Nanobody variants against a Clostridiaceae DUF4362 protein

The target is a DUF4362 domain-containing protein from Clostridiaceae, possibly a single domain of it.

Target sequence: MNNEKPHEYLALRDTGYMTINSVIDSSGIVDNDIPIRDFFENIDLNYPSKIIIEKYTLEGEPSFKIIEFNGKKIKYIYDLSKTIDKTIKTYKGNNYKIRHESNSIYYDLYNNNKFVINMIYYQIKKI

Its site has a helical part (Ile34, Arg37, Asp38, Glu41, Asn42, Asp44, Leu45) and a strand part (Asn95 to Ile98, His100, Tyr107). The binder is a 125-residue nanobody that approaches mainly through CDR1 and CDR3.

Starting nanobody: QVQLVETGGGLVQAGGSLRLSCAASGRTFSIYNIAWFRQAPGTEREFVALIKKDGSTNYADSVKGRFVISRDNDKNMAYLQMNSLKSEDTAIYYCGAIRSRLAGNSDSDVLYTYWGQGTQVTVSS

Predicted structure:
Amino acid sequence: MNNEKPHEYLALRDTGYMTINSVIDSSGIVDNDIPIRDFFENIDLNYPSKIIIEKYTLEGEPSFKIIEFNGKKIKYIYDLSKTIDKTIKTYKGNNYKIRHESNSIYYDLYNNNKFVINMIYYQIKKI
Amino acid sequence: QVQLVETGGGLVQAGGSLRLSCAASGRTFSIYNIAWFRQAPGTEREFVALIKKDGSTNYADSVKGRFVISRDNDKNMAYLQMNSLKSEDTAIYYCGAIRSRLAGNSDSDVLYTYWGQGTQVTVSS
């Protein structure tokens, strides 16, 4: 089995969902966040979609953040199976909130107005 | 992603009126708060007016009672009606869009994600 990608069942084949890909570097920096913004804007516009965010540890281990929106619910999968933690964690919610602090952007998962987890944190690389 | 284009700028006599338009493409306006900012040469970009997703508005003190911001989400348009124009209103006017989900002070230009290229407004005495 190829362990360099998230589980194949995370792909949205039957619905025509668009899968968006992004990379956050080991320092938490992204070159531009257009893919991440596009995914969350899809949620607000009620467009089902999926994003796969790849981030490497300082030791070069890949981790994946997979976020799916099905038109009603948000499913967040944090795949650390190829890191020292060797875990996969799944969270569910029905809303999200954005926090913007200086150069840092946070996307937080909520369920019925209750905080669940921070899904994504990054800084935008200055050009 | 959304692209913004401003139109309606030009030369006008003091005391006159202009209507600026901001057209969006790529995505619908409905998820954004929309604002106008302006910048004269040698100055910082200055907040002018904000219209939120819910239709509520906020204005800089210097334009209250003279300018009216509005939006039409069906047409992906926002407008700035500028009345009783003064020479100090001369500037490049920029339309900006920010996600309605962002909390905080929307009169700061650093929070806006998308900007148009601007339209020149010149008020002659």

Numbering is sequential along each chain and follows no antibody scheme. All structures and binding effects here, however plausible, are computed rather than measured. Each variant is made from, and compared with, the best design so far, called the template.

(1) R101K/A103V/S108N/T113D edits CDR3. Binder Arg101 forms a salt bridge with target Asp44 and hydrogen-bonds to Asn95 and Tyr96, binder Thr113 rests against target Arg37, and Ala103 and Ser108 make no lasting contact. The variant ranks better and becomes the template. Lys101 keeps the Asp44 and Asn95 bonds, and both it and Val103 form backbone hydrogen bonds with target Ile98. Val103 also meets target Lys97, Asp113 pairs with target Arg37, and Asn108 stays free. Closer pairing with the strand may explain the gain, though no edit is isolated.

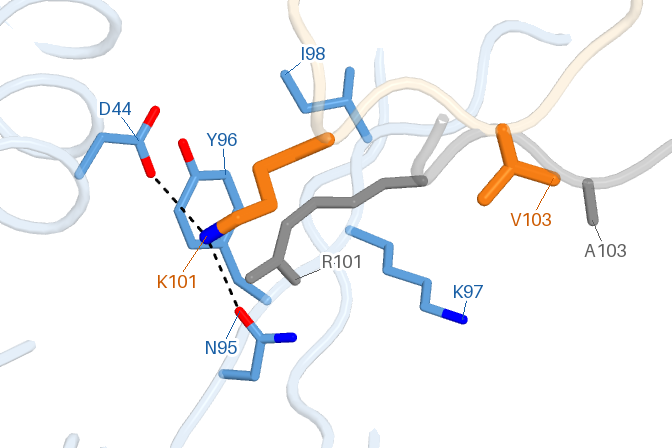
R101K/A103V near target Asp44 and Asn95 to Ile98, with old side chains gray, new ones orange and target residues blue. In every panel, a dashed line is a polar contact in that particular model; only those that persist from model to model count as bonds in the text.

(2) I98G/R99Y/V103P/D113A also lies in CDR3. Binder Ile98 has no steady partner, while Arg99 engages target Asp44, Tyr96 and Ile98, close to the like charge of Arg37. Binder Val103 holds the strand and Asp113 pairs with target Arg37. Binding is predicted to be severely impaired, and no reliable complex emerges. Losing the salt bridges may contribute, as may proline's inability to donate a backbone hydrogen bond.

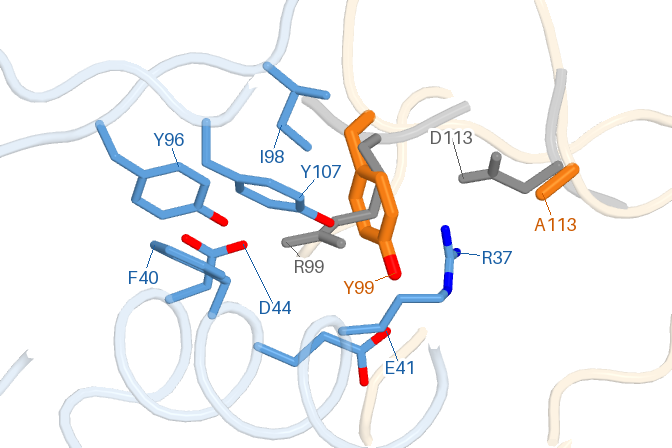
R99Y/D113A overlaid on the template pose, near target Arg37, Glu41, Asp44 and Tyr96.

(3) Y32K replaces a CDR1 tyrosine that hydrogen-bonds to target Glu41. This variant ranks far worse and cannot be placed with confidence. Although lysine could in principle pair with glutamate, a flexible cation seems a poor substitute for a hydroxyl held on a rigid ring.

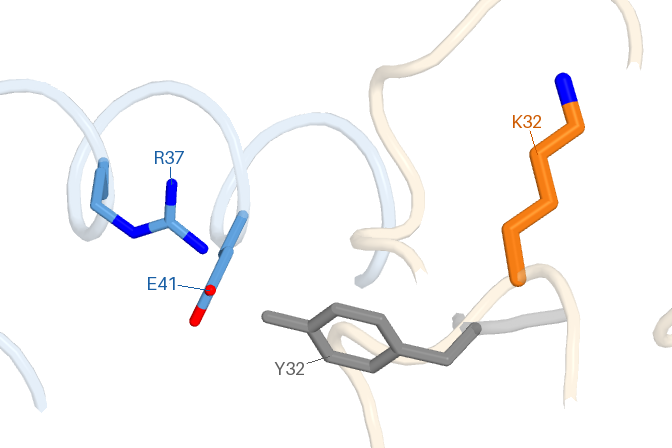
Y32K overlaid on the template pose, beside target Arg37 and Glu41.

(4) R99V/Y114D changes the CDR3 arginine that reaches target Asp44, Tyr96 and Ile98, and a tyrosine that here only grazes target Arg37. The pair is expected to reduce affinity sharply, and the binding mode is uncertain. Valine lacks arginine's reach and charge, and aspartate may bring an unwelcome negative charge near target Glu41.

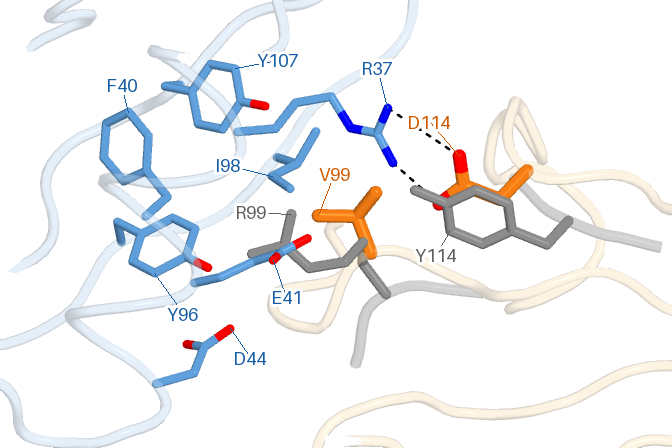
R99V/Y114D near target Arg37, Glu41, Asp44 and Tyr96.

(5) T28E/L102I alters CDR1 Thr28, which brushes target Leu45, and CDR3 Leu102, which lies against target Ile98 and His100. The variant outperforms the template in silico and replaces it. Glu28 sits more fully against Leu45, and Ile102 keeps both partners. Binder Arg27 gains contact with target Asp38 and Leu45, and Gln1 with target Ile34. Meanwhile binder Arg99 loses its bonds to target Asp44 and Tyr96, and Asp113 its salt bridge. Better seating of CDR1 may outweigh these losses, but either edit could be responsible.

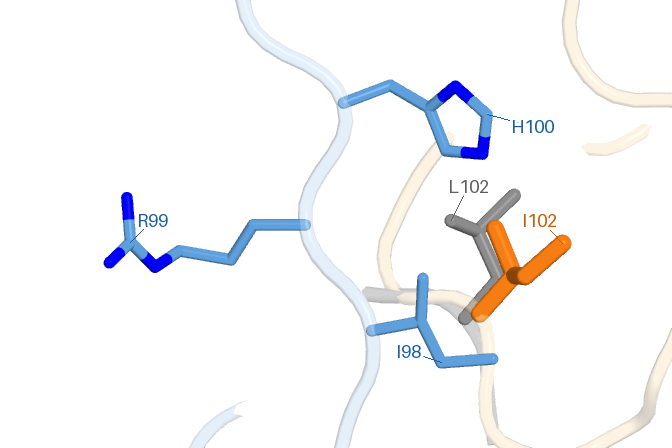
L102I beside target Ile98, Arg99 and His100.

(6) I31T/R99L/D113E/Y114G spans both loops. Binder Ile31 rests on target Glu41, Asp44 and Leu45, and Arg99 now lies across target Arg37, Glu41 and Ile98, hydrogen-bonding to Tyr107. Binder Asp113 touches target Arg37, and Tyr114 bonds to Arg37 and Glu41. The result ranks much worse, with no dependable pose. The combined edits probably strip too much packing and hydrogen bonding from the helical face.

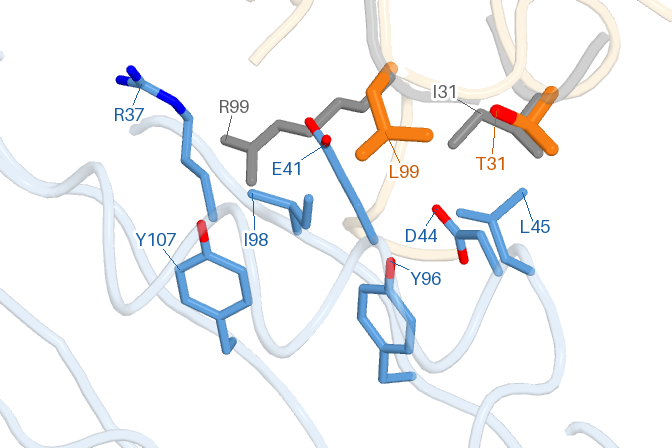
I31T/R99L overlaid on the template pose, near target Arg37, Glu41, Asp44, Leu45 and Tyr107.

(7) S100A/K101G changes binder Ser100, which has no steady partner, and Lys101, which links target Asp44 to the strand at Asn95, Tyr96 and Ile98. A large loss of affinity is predicted, and the complex is poorly defined. Glycine removes the charged side chain and may loosen the loop, making it the likelier cause, although the alanine is not tested separately.

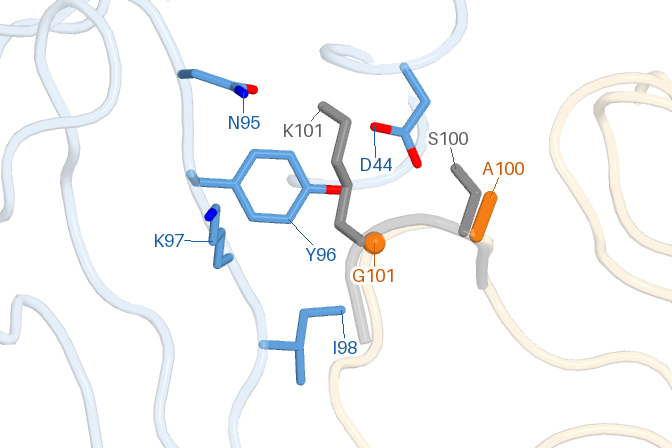
S100A/K101G near target Asp44 and Asn95 to Ile98.

(8) I98L edits the binder's own Ile98, a CDR3 residue with no lasting target contact. It is predicted to improve binding and is carried forward. Leu98 also stays clear of the target, so contacts do not explain the gain. An effect on loop shape is possible.

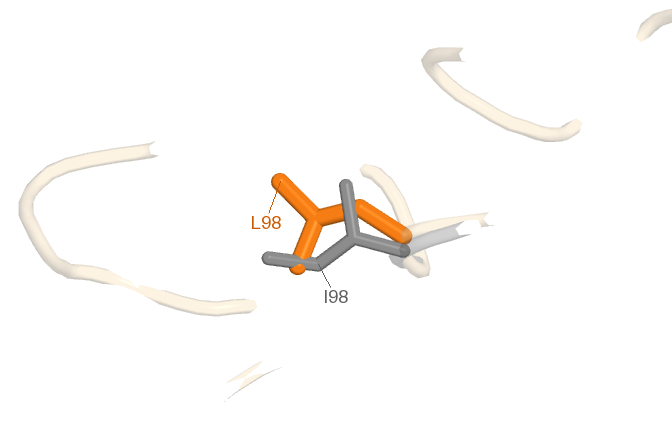
I98L in the binder, with no target residue near enough to draw.

(9) Y32S replaces the CDR1 tyrosine that both leans on and hydrogen-bonds to target Glu41. It underperforms badly in silico, leaving the pose unresolved. Serine retains a hydroxyl but is probably too short to deliver it to Glu41, and it offers no ring for packing.

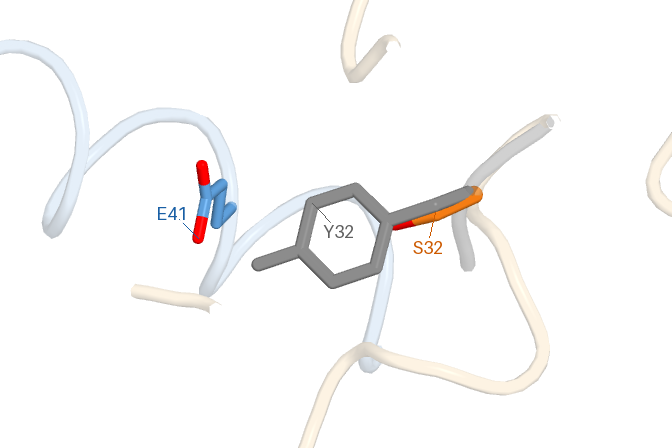
Y32S overlaid on the template pose, beside target Glu41.

(10) Y32F/K101G/I102L/N108S alters the binder's Tyr32 at target Glu41, Lys101 at Asp44 and the strand, Ile102 at Ile98 and His100, and the non-contacting Asn108. The variant ranks far below the template, without a trustworthy complex. Phenylalanine cannot hydrogen-bond to Glu41, but since the lysine is lost too, this does not establish that the hydroxyl is essential.

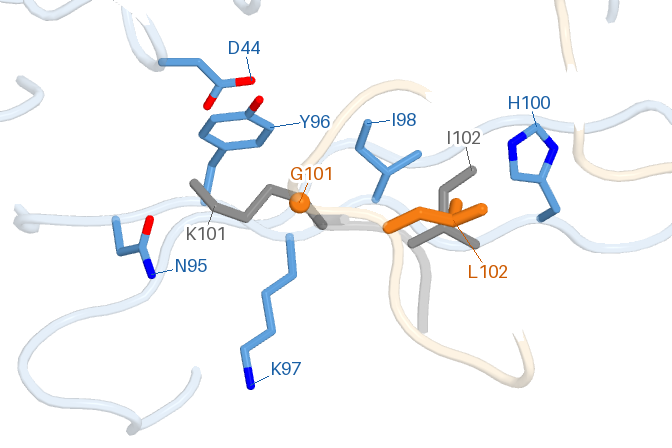
K101G/I102L near target Asp44, Asn95 to Ile98 and His100.

(11) Y32R/Y114D replaces the binder tyrosines at target Glu41, of which Tyr114 also holds target Arg37. Affinity is expected to fall steeply, and no clear binding mode is found. The new charges could nominally complement Glu41 and Arg37, but apparently do not make up for the lost rings.

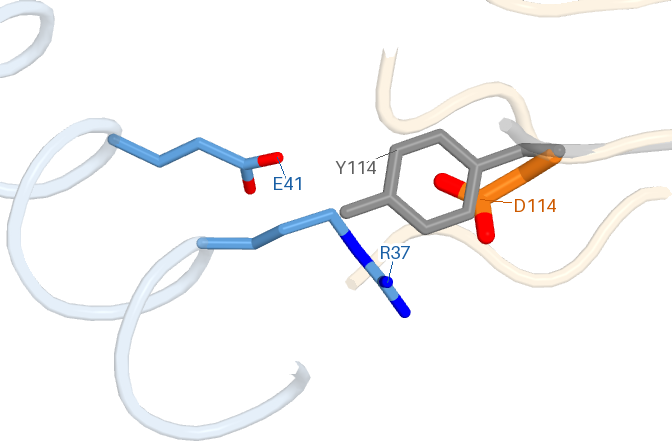
Y114D overlaid on the template pose, beside target Arg37 and Glu41.

(12) I31F/R99I/V103I/Y114M changes binder Ile31 by target Leu45, Arg99 between the helix and Tyr107, Val103 by Lys97 and Ile98, and Tyr114 at Arg37 and Glu41. These edits are predicted to impair binding greatly, and placement is unreliable. Nonpolar side chains at 99 and 114 cannot supply the former hydrogen bonds, and phenylalanine may crowd the helix.

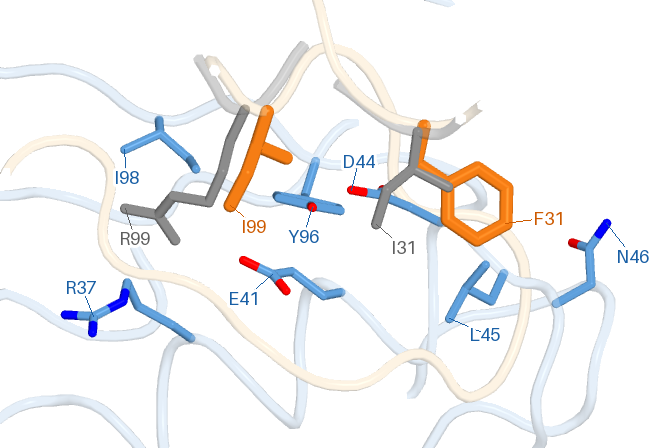
I31F/R99I overlaid on the template pose, near target Arg37, Glu41, Asp44, Leu45 and Ile98.

(13) I102V shortens the CDR3 side chain lying against target Ile98 and His100. The variant ranks about level with the template, which is retained. Val102 keeps Ile98 but no longer reaches His100, and binder Gln1 loses a hydrogen bond to target Arg37. Neither lost contact appears to matter much.

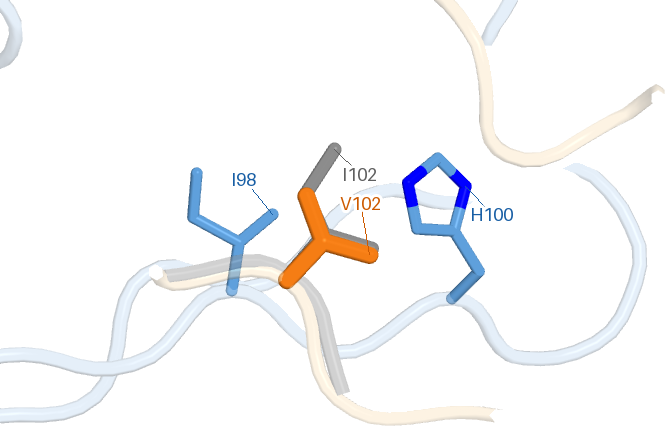
I102V beside target Ile98 and His100.

(14) R27P replaces a CDR1 arginine that forms a salt bridge with target Glu41, hydrogen-bonds to Asn42 and lies along Leu45. The edit is expected to reduce affinity markedly, and the model yields no convincing complex. Proline cannot make these polar interactions and may also distort the loop.

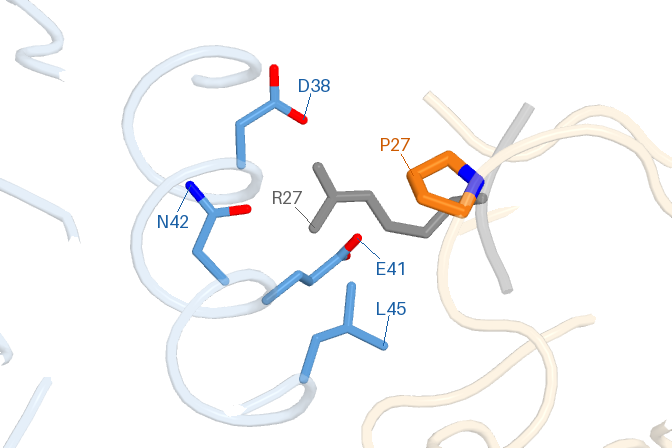
R27P overlaid on the template pose, near target Asp38, Glu41, Asn42 and Leu45.

(15) K101R/I102L restores the starting residues where binder Lys101 joins target Asp44 to the strand and Ile102 covers target Ile98 and His100. This pair ranks worse. Arg101 keeps the salt bridge and hydrogen bonds but loses its packing against target Ile98, and Leu102 loses His100. Because Val102 gives up His100 at no evident cost, a poorer fit of arginine or of leucine's shape is the more plausible explanation.

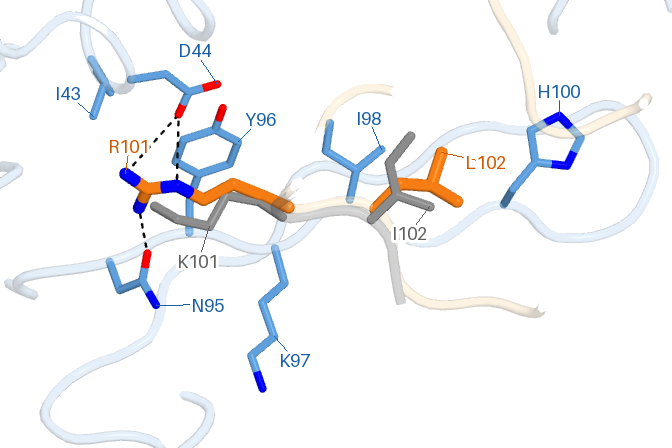
K101R/I102L near target Asp44, Asn95 to Ile98 and His100.

(16) Y114Q replaces the CDR3 tyrosine that rests on and hydrogen-bonds to target Arg37 and Glu41. In silico it underperforms by a wide margin, with no settled pose. Glutamine can also hydrogen-bond, so the ring's breadth and reach probably matter as well.

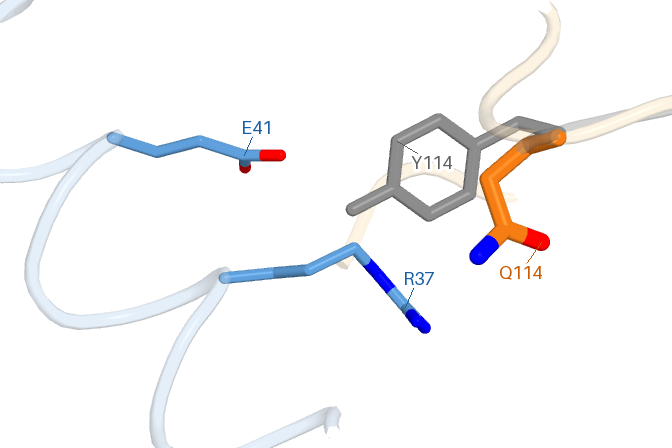
Y114Q overlaid on the template pose, beside target Arg37 and Glu41.

(17) R27A/Y32N/R99N/I102V changes binder Arg27, Tyr32 and Arg99, all in contact with target Glu41, along with Ile102 on the strand. Predicted binding is much weaker, and the pose is indeterminate. Since I102V alone is neutral, the shorter side chains around Glu41 are the likely cause.

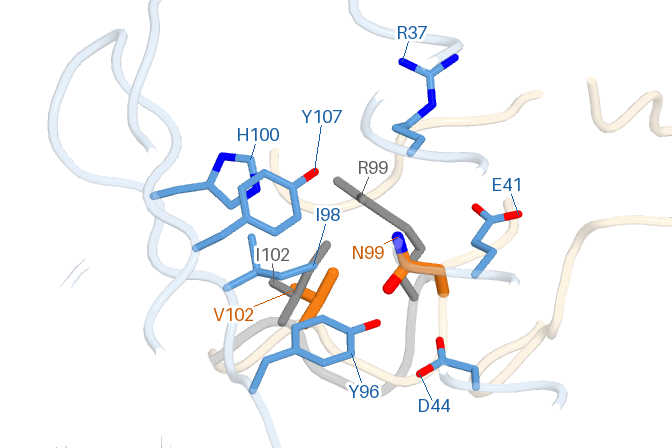
R99N/I102V overlaid on the template pose, near target Arg37, Glu41, Ile98, His100 and Tyr107.

(18) S100A/K101G/I102Y/S106Y edits the non-contacting binder Ser100 and Ser106, together with Lys101 at target Asp44 and the strand, and Ile102 at target Ile98 and His100. The variant ranks far worse. Gly101 keeps only the backbone bond to target Ile98, and Tyr102 touches that residue but not His100. Ala100 skims target Asp44, and Tyr106 finds no partner. Backbone pairing thus seems insufficient without the lysine side chain, though the other edits may contribute.

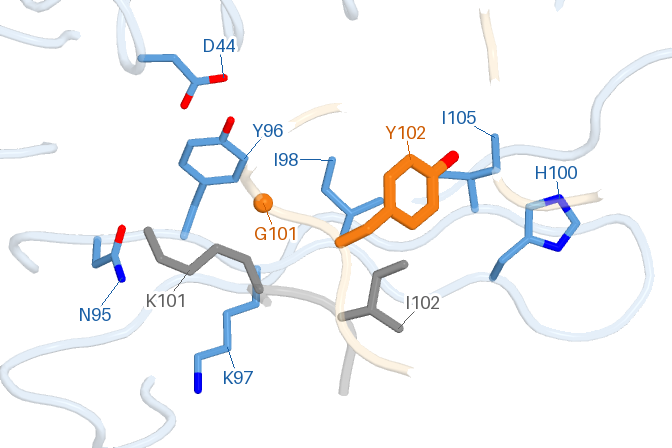
K101G/I102Y near target Asp44, Asn95 to Ile98 and His100.

The best design is variant 8, carrying T28E/I98L/R101K/L102I/A103V/S108N/T113D. It ranks far better than the starting nanobody, and its interface is predicted with confidence.

Final nanobody: QVQLVETGGGLVQAGGSLRLSCAASGREFSIYNIAWFRQAPGTEREFVALIKKDGSTNYADSVKGRFVISRDNDKNMAYLQMNSLKSEDTAIYYCGALRSKIVGNSDNDVLYDYWGQGTQVTVSS

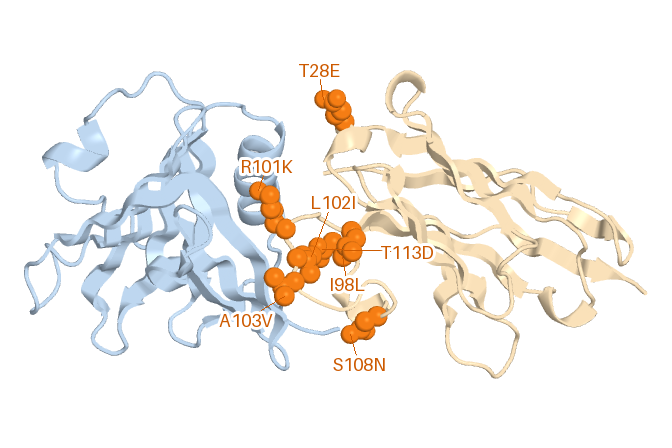
The final complex, with the target pale blue, the binder pale orange and side chains that differ from the start as orange spheres.

On the target's helical face, the predictions favor surrounding Glu41 with long side chains that both pack and hydrogen-bond. Single edits support binder Tyr32 and Tyr114, the latter also holding target Arg37, and support Arg27, although only against proline. Binder Arg99, which reaches target Tyr107, appears valuable but is only ever changed alongside other residues. Binder Ile31 and Glu28 cover target Leu45, and Asp113 lies against Arg37, though their individual contributions are unresolved.

On the strand, the predictions favor lysine at binder position 101, pairing with target Asp44 and Asn95, followed by isoleucine or valine at 102 and valine at 103. Together these residues cover target Ile98 and bond to its backbone. Just off the interface, leucine is preferred to isoleucine at binder position 98.

The predictions disfavor trading either tyrosine for a small, flexible or charged residue, and placing proline at 27. They also weigh against combinations that remove Arg99 or put glycine at 101. Charge complementarity alone does not appear to be enough at this site without side chains of suitable length and shape.